Mutations in a minibinder designed against a DUF4364 family protein

The target is a DUF4364 family protein from Candidatus Bathyarchaeota archaeon.

Target sequence: MKRRRSTLEIYIDILKKVSLGVGKPTNLMYKTNLSWLSLNRALRSLISQGLIIVVEKDGKRFYRITEDGRRVLEQLERAKKLLLA

Starting binder sequence: DEDEEEILKKLAKRAKELEKFIKKFAEAVAADPDDEEVAELFGKFLKMFAKKSDFVQEAYKKASKKTKKKIEIFYKKFVKLLLQKTEIWDKNQ

Folding the sequences together gives this model.
């Protein structure tokens, strides 16, 4: 039986994908396997805290991770590793 | 050693700060788990968790071998608090 991802796992996945250059919203939705509503809710949270920024080019949105976002990602990945051990 | 006891006191204080935030988060989830405030508080918590974890890591680098083990126990408590917060929200979504 397939287990539902936790909110923490979802936030880590988003931060990781964006840190690796997945900045286009449709690609990010596909790569994180999230609904549009779920992805946007998480992104608004991350943007409000300055962990991700929106870059607009030619009327299109792209997401990029910030220095603070990378720091958060590193600490969450460390915490996740402790939980799996 | 006095410096190491001070480090442990500061870690305990930071753990209590996280616990207070979890209580505030739980109250917000109970009121309306779909409120934008809940998502905002979760993002703030992630930032706070990372900052306090940075402090734990710096303390760990400076600590004696004996104190490193105590710091690892405190870090596990930090991680447990992170889990508690996400579980509160996950159960109400």
């Amino acid at each position: 039986m397939k287990r539902r991802r936790s909110t923490l796992e979802i936030y880590i996945d988003i931060l990781k994908k964006v840190s690796l250059g997945v900045g286009k919203p449709t690609n990010l939705m596909y790569k994180t396997n999230l609904s549009w509503l779920s992805l946007n809710r998480a992104l608004r949270s991350l943007i409000s805290q300055g962990l991700i920024i929106v870059v607009e080019k030619d009327g299109k949105r792209f997401y990029r991770i910030t220095e603070d976002g990378r720091r958060v990602l590193e600490q969450l990945e460390r915490a996740k590793k402790l939980l799996l051990a | 050693d006095e410096d190491e006891e001070e480090i442990l006191k500061k870690l305990a204080k930071r753990a209590k700060e996280l616990e207070k935030f979890i209580k505030k988060f739980a109250e917000a989830v109970a009121a309306d788990p779909d409120d934008e405030e809940v998502a905002e508080l979760f993002g703030k918590f992630l930032k706070m968790f990372a900052k306090k974890s940075d402090f734990v890591q710096e303390a760990y680098k400076k600590a004696s071998k004996k104190t490193k083990k105590k710091i690892e126990i405190f870090y596990k408590k930090f991680v447990k608090l992170l889990l508690q917060k996400t579980e509160i929200w996950d159960k109400n979504q």

All structures here are computer models, and the effects on binding are predicted from them rather than measured.

If Y75A+D90E is introduced into the starting binder, binding is predicted to weaken greatly. In the binder's third helix, Tyr75 lies against target Arg78 and Leu82, while Asp90 hydrogen-bonds to target Thr7. Alanine only grazes target Leu82, the longer glutamate loses the Thr7 bonds, and the binder shifts. Either mutation could be responsible, and the starting sequence remains the working design.

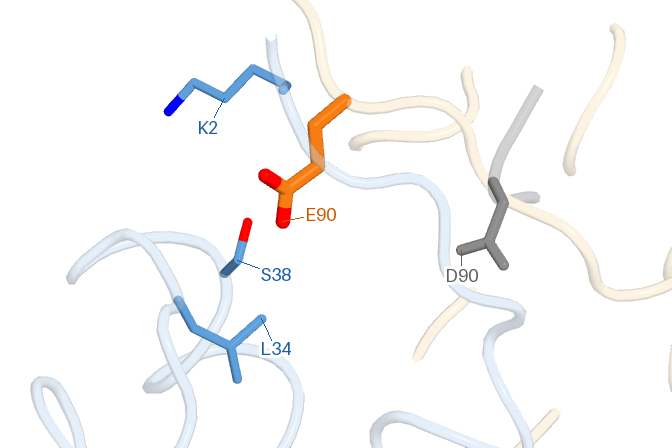
D90E near target Lys2, Leu34 and Ser38, with the old binder overlaid on the new pose, the old side chain in gray, the new in orange and target residues in blue. Each close-up shows one of several predicted models, with close polar atoms joined by dashes; the text counts only contacts that most of the models share.

The F42H+K51E variant, set against the working design, is predicted to be a stronger binder. In the second helix, Phe42 rests on target Thr7 and Tyr11. Histidine keeps a ring there but adds polar nitrogens, and it hydrogen-bonds to Tyr11. Binder position 51 has no lasting contact as lysine or glutamate. The new bond may explain the gain, although salt bridges to target Arg41 and Arg44 are lost and the mutations are not tested separately. Both are carried into the working design.

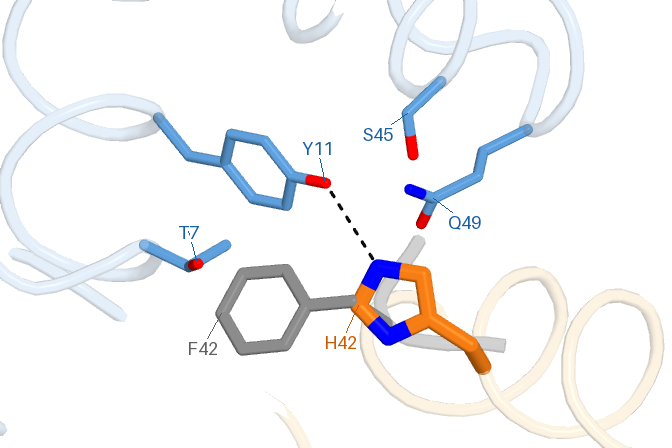
F42H with target Thr7, Tyr11, Ser45 and Gln49.

It seems from the model that L46G+Q84E binds far less strongly than the working design. Binder Leu46, in the second helix, nestles against target Tyr11, Val72 and Leu76, whereas binder Gln84 has no regular partner. No reliable complex emerges for the variant. Glycine is the likelier cause, since it removes a hydrophobic side chain and tends to destabilize helices.

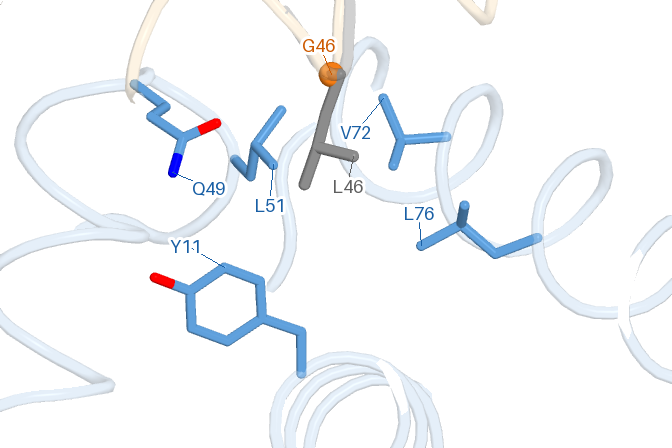
L46G overlaid on the earlier design's pose, with target Tyr11, Gln49, Leu51, Val72 and Leu76.

For L46V+Q93F, the predicted effect on binding is strongly unfavorable, and again the binder cannot be placed with confidence. The terminal Gln93 has no persistent contact in the working design, so suspicion falls on binder position 46. Valine is hydrophobic, but shorter than leucine and branched close to the backbone. Together with the glycine result, this suggests that the target patch needs leucine's reach.

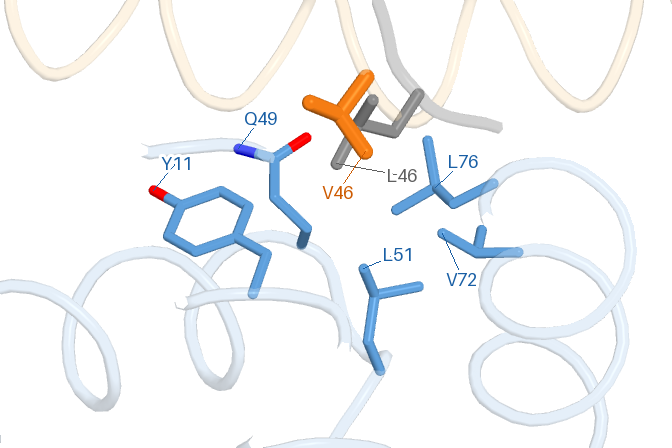
L46V with target Tyr11, Gln49, Leu51, Val72 and Leu76.

Here K47R+Y75E lowers predicted binding. Binder Lys47, in the second helix, touches target Leu51 and forms a salt bridge with target Asp68. Arginine keeps the bridge and trades the Leu51 contact for a hydrogen bond to the backbone of target Gln49. Binder Glu75 pairs with target Arg78, but lacks the bond that Tyr75 makes to the backbone of target Ala79. Binder His42 also loses its bond to target Tyr11. The added polar contacts apparently do not repay these losses.

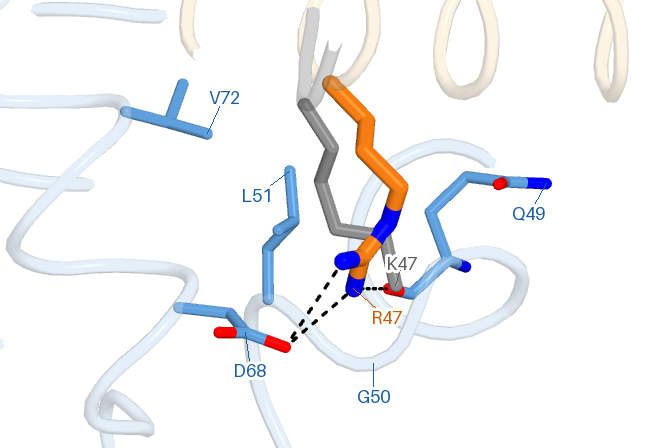
K47R with target Gln49, Gly50, Leu51, Asp68 and Val72.

What S53N+L83F does to predicted binding is weaken it sharply. Binder Ser53, in the second helix, sits against target Gln75, as does its asparagine replacement. In the third helix, binder Leu83 meets only target Leu83, while phenylalanine also reaches target Leu8, Glu9, Ile12 and Lys80. However, the binder moves and loses contacts with target Arg78, Ala79 and Leu82. One or both larger side chains may keep the helices from seating as before.

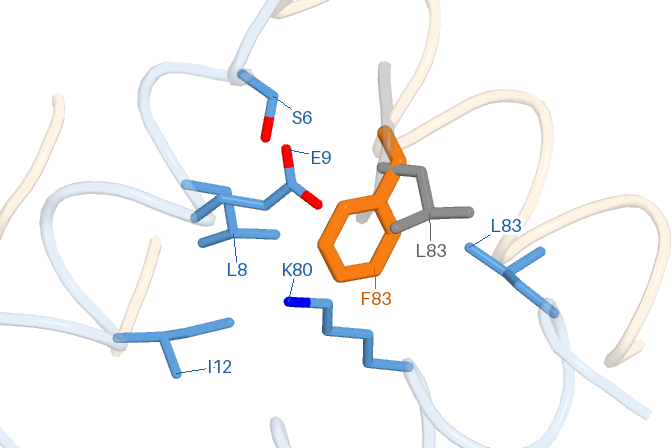
L83F with target Ser6, Leu8, Glu9, Ile12, Lys80 and Leu83, the old binder overlaid on the new pose.

If V79T+D90M is introduced, binding is expected to fall steeply. Binder Val79, in the third helix, fits against target Ala79, Leu82 and Leu83. Threonine has a similar shape but brings a hydroxyl to this nonpolar surface, and retains only the Leu83 contact. Binder Met90 cannot reproduce the aspartate's hydrogen bonds to target Thr7 and lies by target Ser38 in a shifted pose. Both substitutions plausibly mismatch the local chemistry.

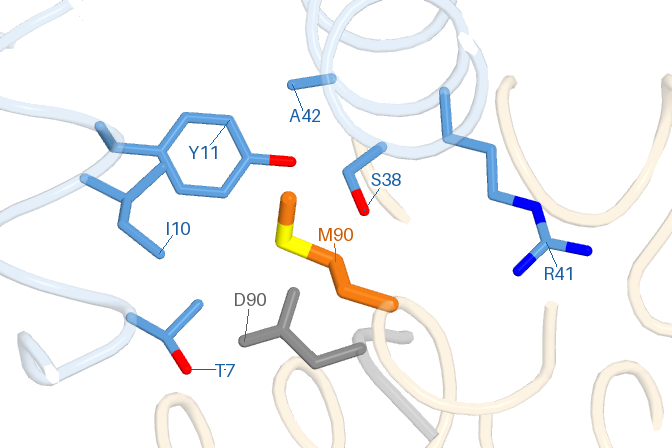
D90M with target Thr7, Ile10, Tyr11, Ser38, Arg41 and Ala42, the old binder overlaid on the new pose.

The Y75W+K76Y variant, compared with the working design, is a much weaker binder in the model. Binder Trp75 covers target Arg78, Ala79 and Leu82, and binder Tyr76 leans on target Leu82, which the lysine only brushed. Yet the hydrogen bond from position 75 to the target backbone disappears, as does the contact of binder Leu46 with target Val72. Extra aromatic surface appears to be a poor substitute, though the contacts hardly account for so large a drop.

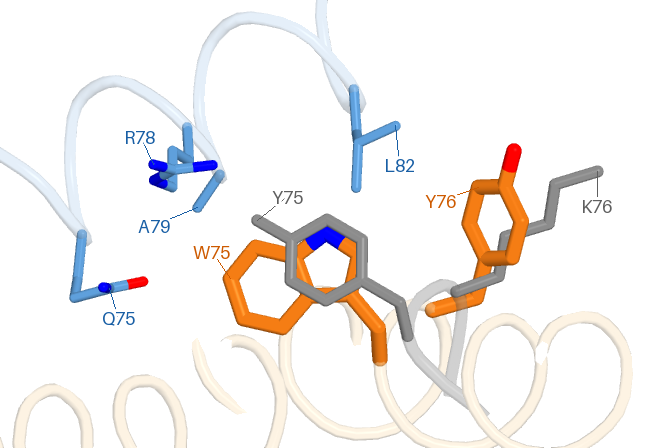
Y75W and K76Y with target Gln75, Arg78, Ala79 and Leu82.

The K47R+S53Q variant appears, by prediction, to bind far less strongly than the working design. Binder Arg47 again engages target Asp68 and the Gln49 backbone, and binder Gln53 still touches target Gln75. Nearby, the binder's Leu46, Gln57 and Tyr75 lose contacts with target Val72, Arg78 and Ala79, respectively. Both enlargements of Ser53 accompany large losses, hinting at limited room, but arginine may also contribute.

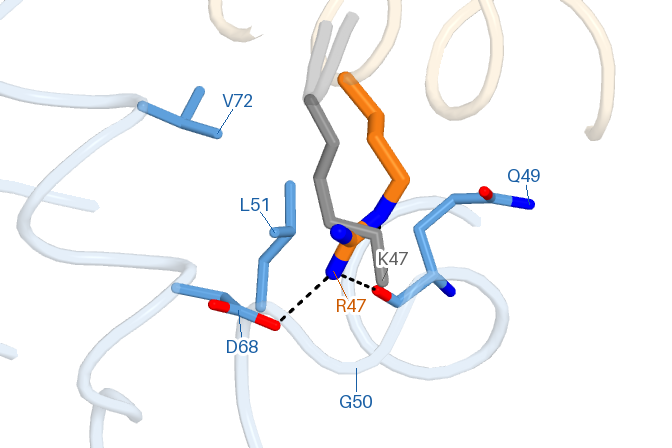
K47R with target Gln49, Gly50, Leu51, Asp68 and Val72.

For L82A+Q93E, the computed effect is highly unfavorable for binding. Binder Leu82, in the third helix, spans target Leu8 and Leu76, and alanine holds neither. Binder Glu93 picks up target Arg3, but the pose changes and binder Trp89 leaves target Thr7. A contact at the chain's end probably cannot replace hydrophobic packing within the interface.

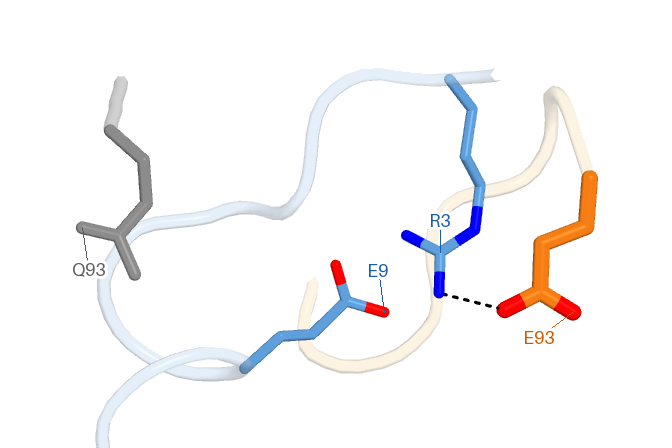
Q93E with target Arg3 and Glu9, the old binder overlaid on the new pose.

Here K47L+L83F keeps predicted binding about level, and the working design is retained. Binder Leu47 still touches target Asp68 but cannot form a salt bridge, while a new one joins binder Glu51 to target Arg71. Binder Phe83 contacts target Leu8 as well as Leu83. Unless the effects cancel, the Lys47 bridge is dispensable and Phe83 is tolerated, which points toward Asn53 in the earlier S53N+L83F loss.

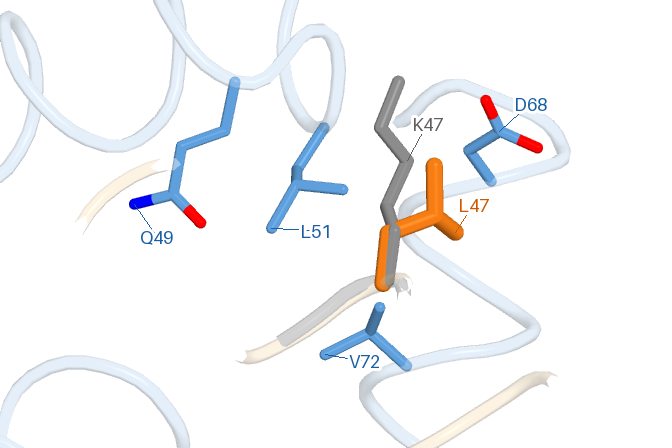
K47L with target Gln49, Leu51, Asp68 and Val72.

What K47R+F49M is predicted to do to binding is weaken it severely, and no dependable pose is found. Binder Phe49, in the second helix, presses on target Leu76, and flexible methionine may fill that space less well than a rigid ring. The earlier Arg47 variants still dock, implicating Met49, although every variant with Arg47 fares worse than the working design.

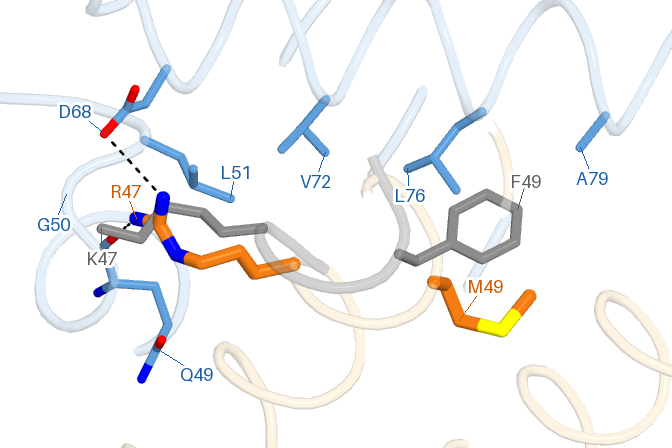
K47R and F49M with target Gln49, Gly50, Leu51, Asp68, Val72, Leu76 and Ala79.

If A50S+Y75F is introduced, modelled binding will weaken greatly, leaving the binder's position uncertain. Binder Ala50, in the second helix, lies against target Val72 and Gln75, where a serine hydroxyl could be costly to bury. Phenylalanine at binder position 75 removes the hydroxyl available to bond with the backbone of target Ala79. Either small change in polarity might be responsible.

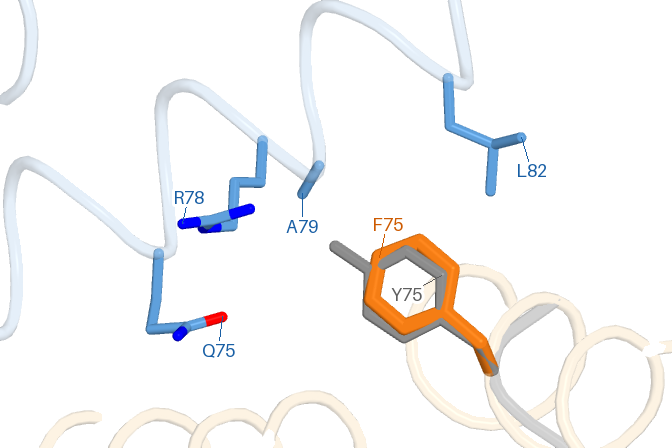
Y75F overlaid on the earlier design's pose, with target Gln75, Arg78, Ala79 and Leu82.

The F49A+D54S variant, set against the working design, is predicted to be a far weaker binder and yields no trustworthy complex. Alanine removes the ring that meets target Leu76, and serine shortens binder Asp54, which hydrogen-bonds to target Gln75 from the same helix. The result fits a need for Phe49, but the two losses cannot be separated.

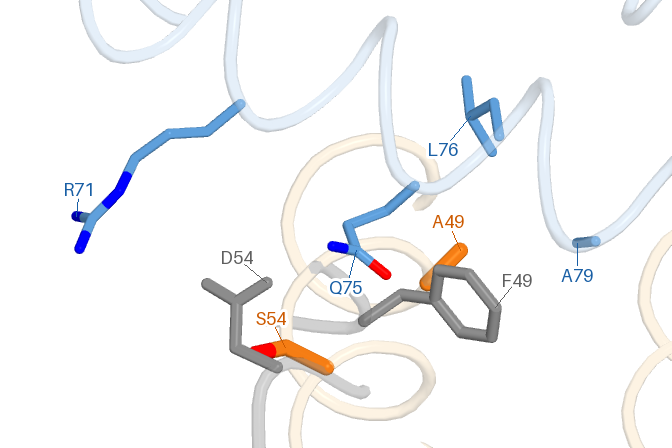
D54S and F49A with target Arg71, Gln75, Leu76 and Ala79.

It seems from the model that A39I+T86D binds more strongly than the working design. In the second helix, binder Ala39 has no stable contact, whereas isoleucine lies along target Arg41, Arg44 and Ser45 and bonds to Ser45 through its backbone. In the third, Thr86 only skims target Ser6 and Leu8, while aspartate meets Thr7 and hydrogen-bonds to the Leu8 backbone. Isoleucine probably suits the nonpolar stems of the arginines, and aspartate an exposed backbone amide near the start of a target helix. Binder Glu36 regains its salt bridge to target Arg44, though His42 now packs against target Tyr11 without bonding to it. Both mutations join the working design, with their individual shares unknown.

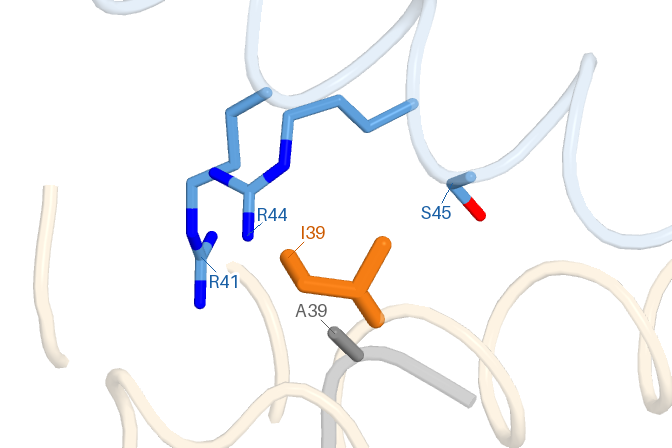
A39I with target Arg41, Arg44 and Ser45, the old binder overlaid on the new pose.

For E40I+V56L, the predicted effect on binding is roughly neutral, and neither mutation is kept. Both sites are in the binder's second helix. Position 40 only grazes target Ser48 and Gln49 with either side chain, and position 56 makes no consistent contact. Added hydrophobic bulk seems to offer little at these peripheral sites.

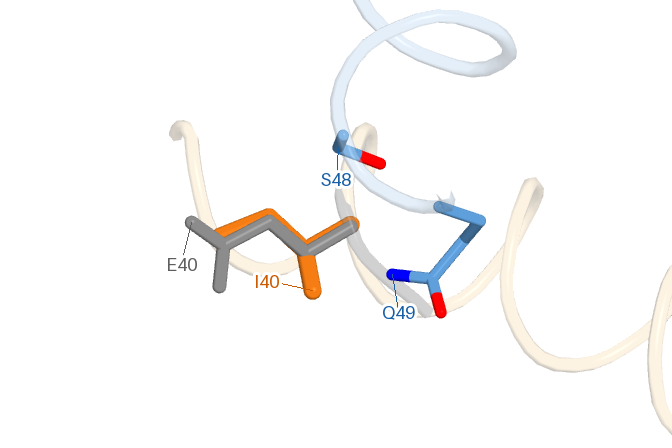
E40I with target Ser48 and Gln49.

Here D90N+N92A leaves computed binding essentially unchanged, and the working design stands. Binder Asn90 preserves the hydrogen bond to target Thr7, while Ala92 brushes target Arg41, where the asparagine had no firm contact. Since the variants with glutamate or methionine lose the Thr7 bond, position 90 appears to need a short polar side chain more than a charge.

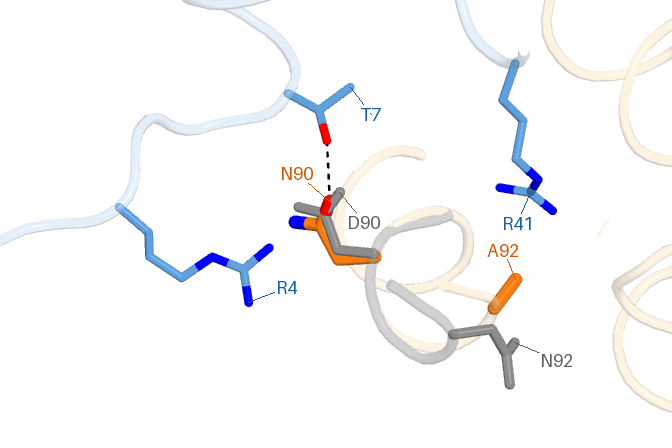
D90N and N92A with target Arg4, Thr7 and Arg41.

What A50Y+D86M does to predicted binding is reduce it drastically, with the binder docking differently. Binder Ala50 fits against target Arg71, Val72 and Gln75, whereas tyrosine loses Gln75 and reaches the backbone of target Asp68. Binder Met86 gives up the aspartate's bond to the target Leu8 backbone and ends up by target Tyr11 and Gln49. Crowding at position 50, the lost polar anchor, or both could explain the rearrangement.

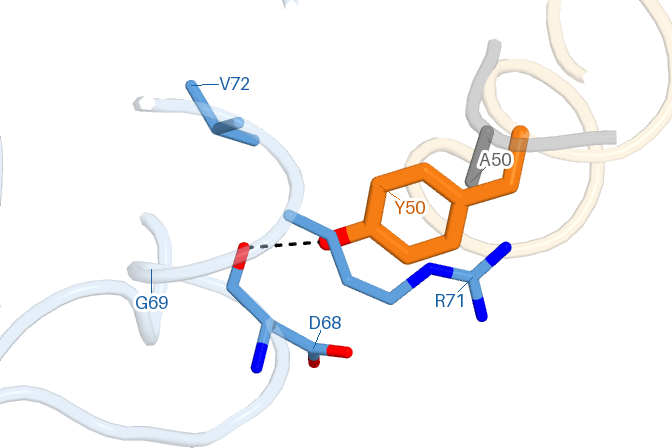
A50Y with target Asp68, Gly69, Arg71 and Val72, the old binder overlaid on the new pose.

The best design overall carries A39I+F42H+K51E+T86D. It has a confidently modelled interface and is predicted to bind far more strongly than the starting binder.

Final binder sequence: DEDEEEILKKLAKRAKELEKFIKKFAEAVAADPDDEEVIELHGKFLKMFAEKSDFVQEAYKKASKKTKKKIEIFYKKFVKLLLQKDEIWDKNQ

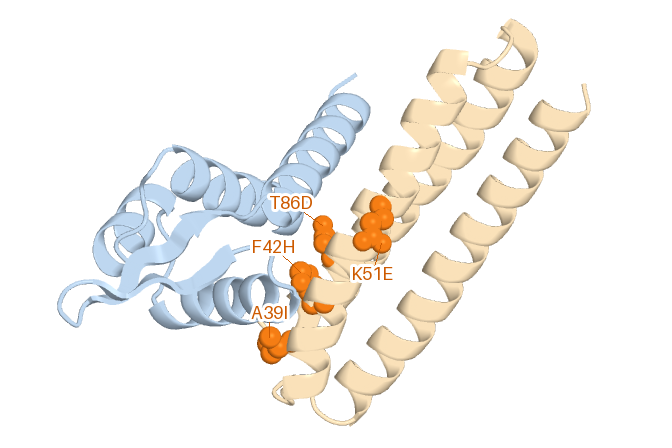
The final complex, with the target in pale blue, the binder in pale orange and the side chains that differ from the start as orange spheres.

Although the mutations all come in pairs, the predictions favor a recognizable arrangement. The binder's second and third helices supply a hydrophobic center: Leu46, Phe49 and Leu82 around target Leu76, and Val79 against target Ala79, Leu82 and Leu83. Binder Ala50 and Ser53 stay small beside target Gln75, which bonds to binder Asp54, and binder Tyr75 provides both a ring for target Leu82 and a hydrogen bond to the Ala79 backbone.

Around this center, the models favor binder Ile39 along target Arg41 and Arg44, His42 between target Tyr11 and Ser45, and Asp86 with either Asp90 or Asn90 at target Thr7 and Leu8. Binder Glu36 and Trp89 also engage this region but are never varied. The predictions argue against shrinking the central hydrophobic residues, adding polarity at binder positions 50 or 79, enlarging 50 or 53, replacing Tyr75, introducing Arg47, or placing long side chains at 86 or 90.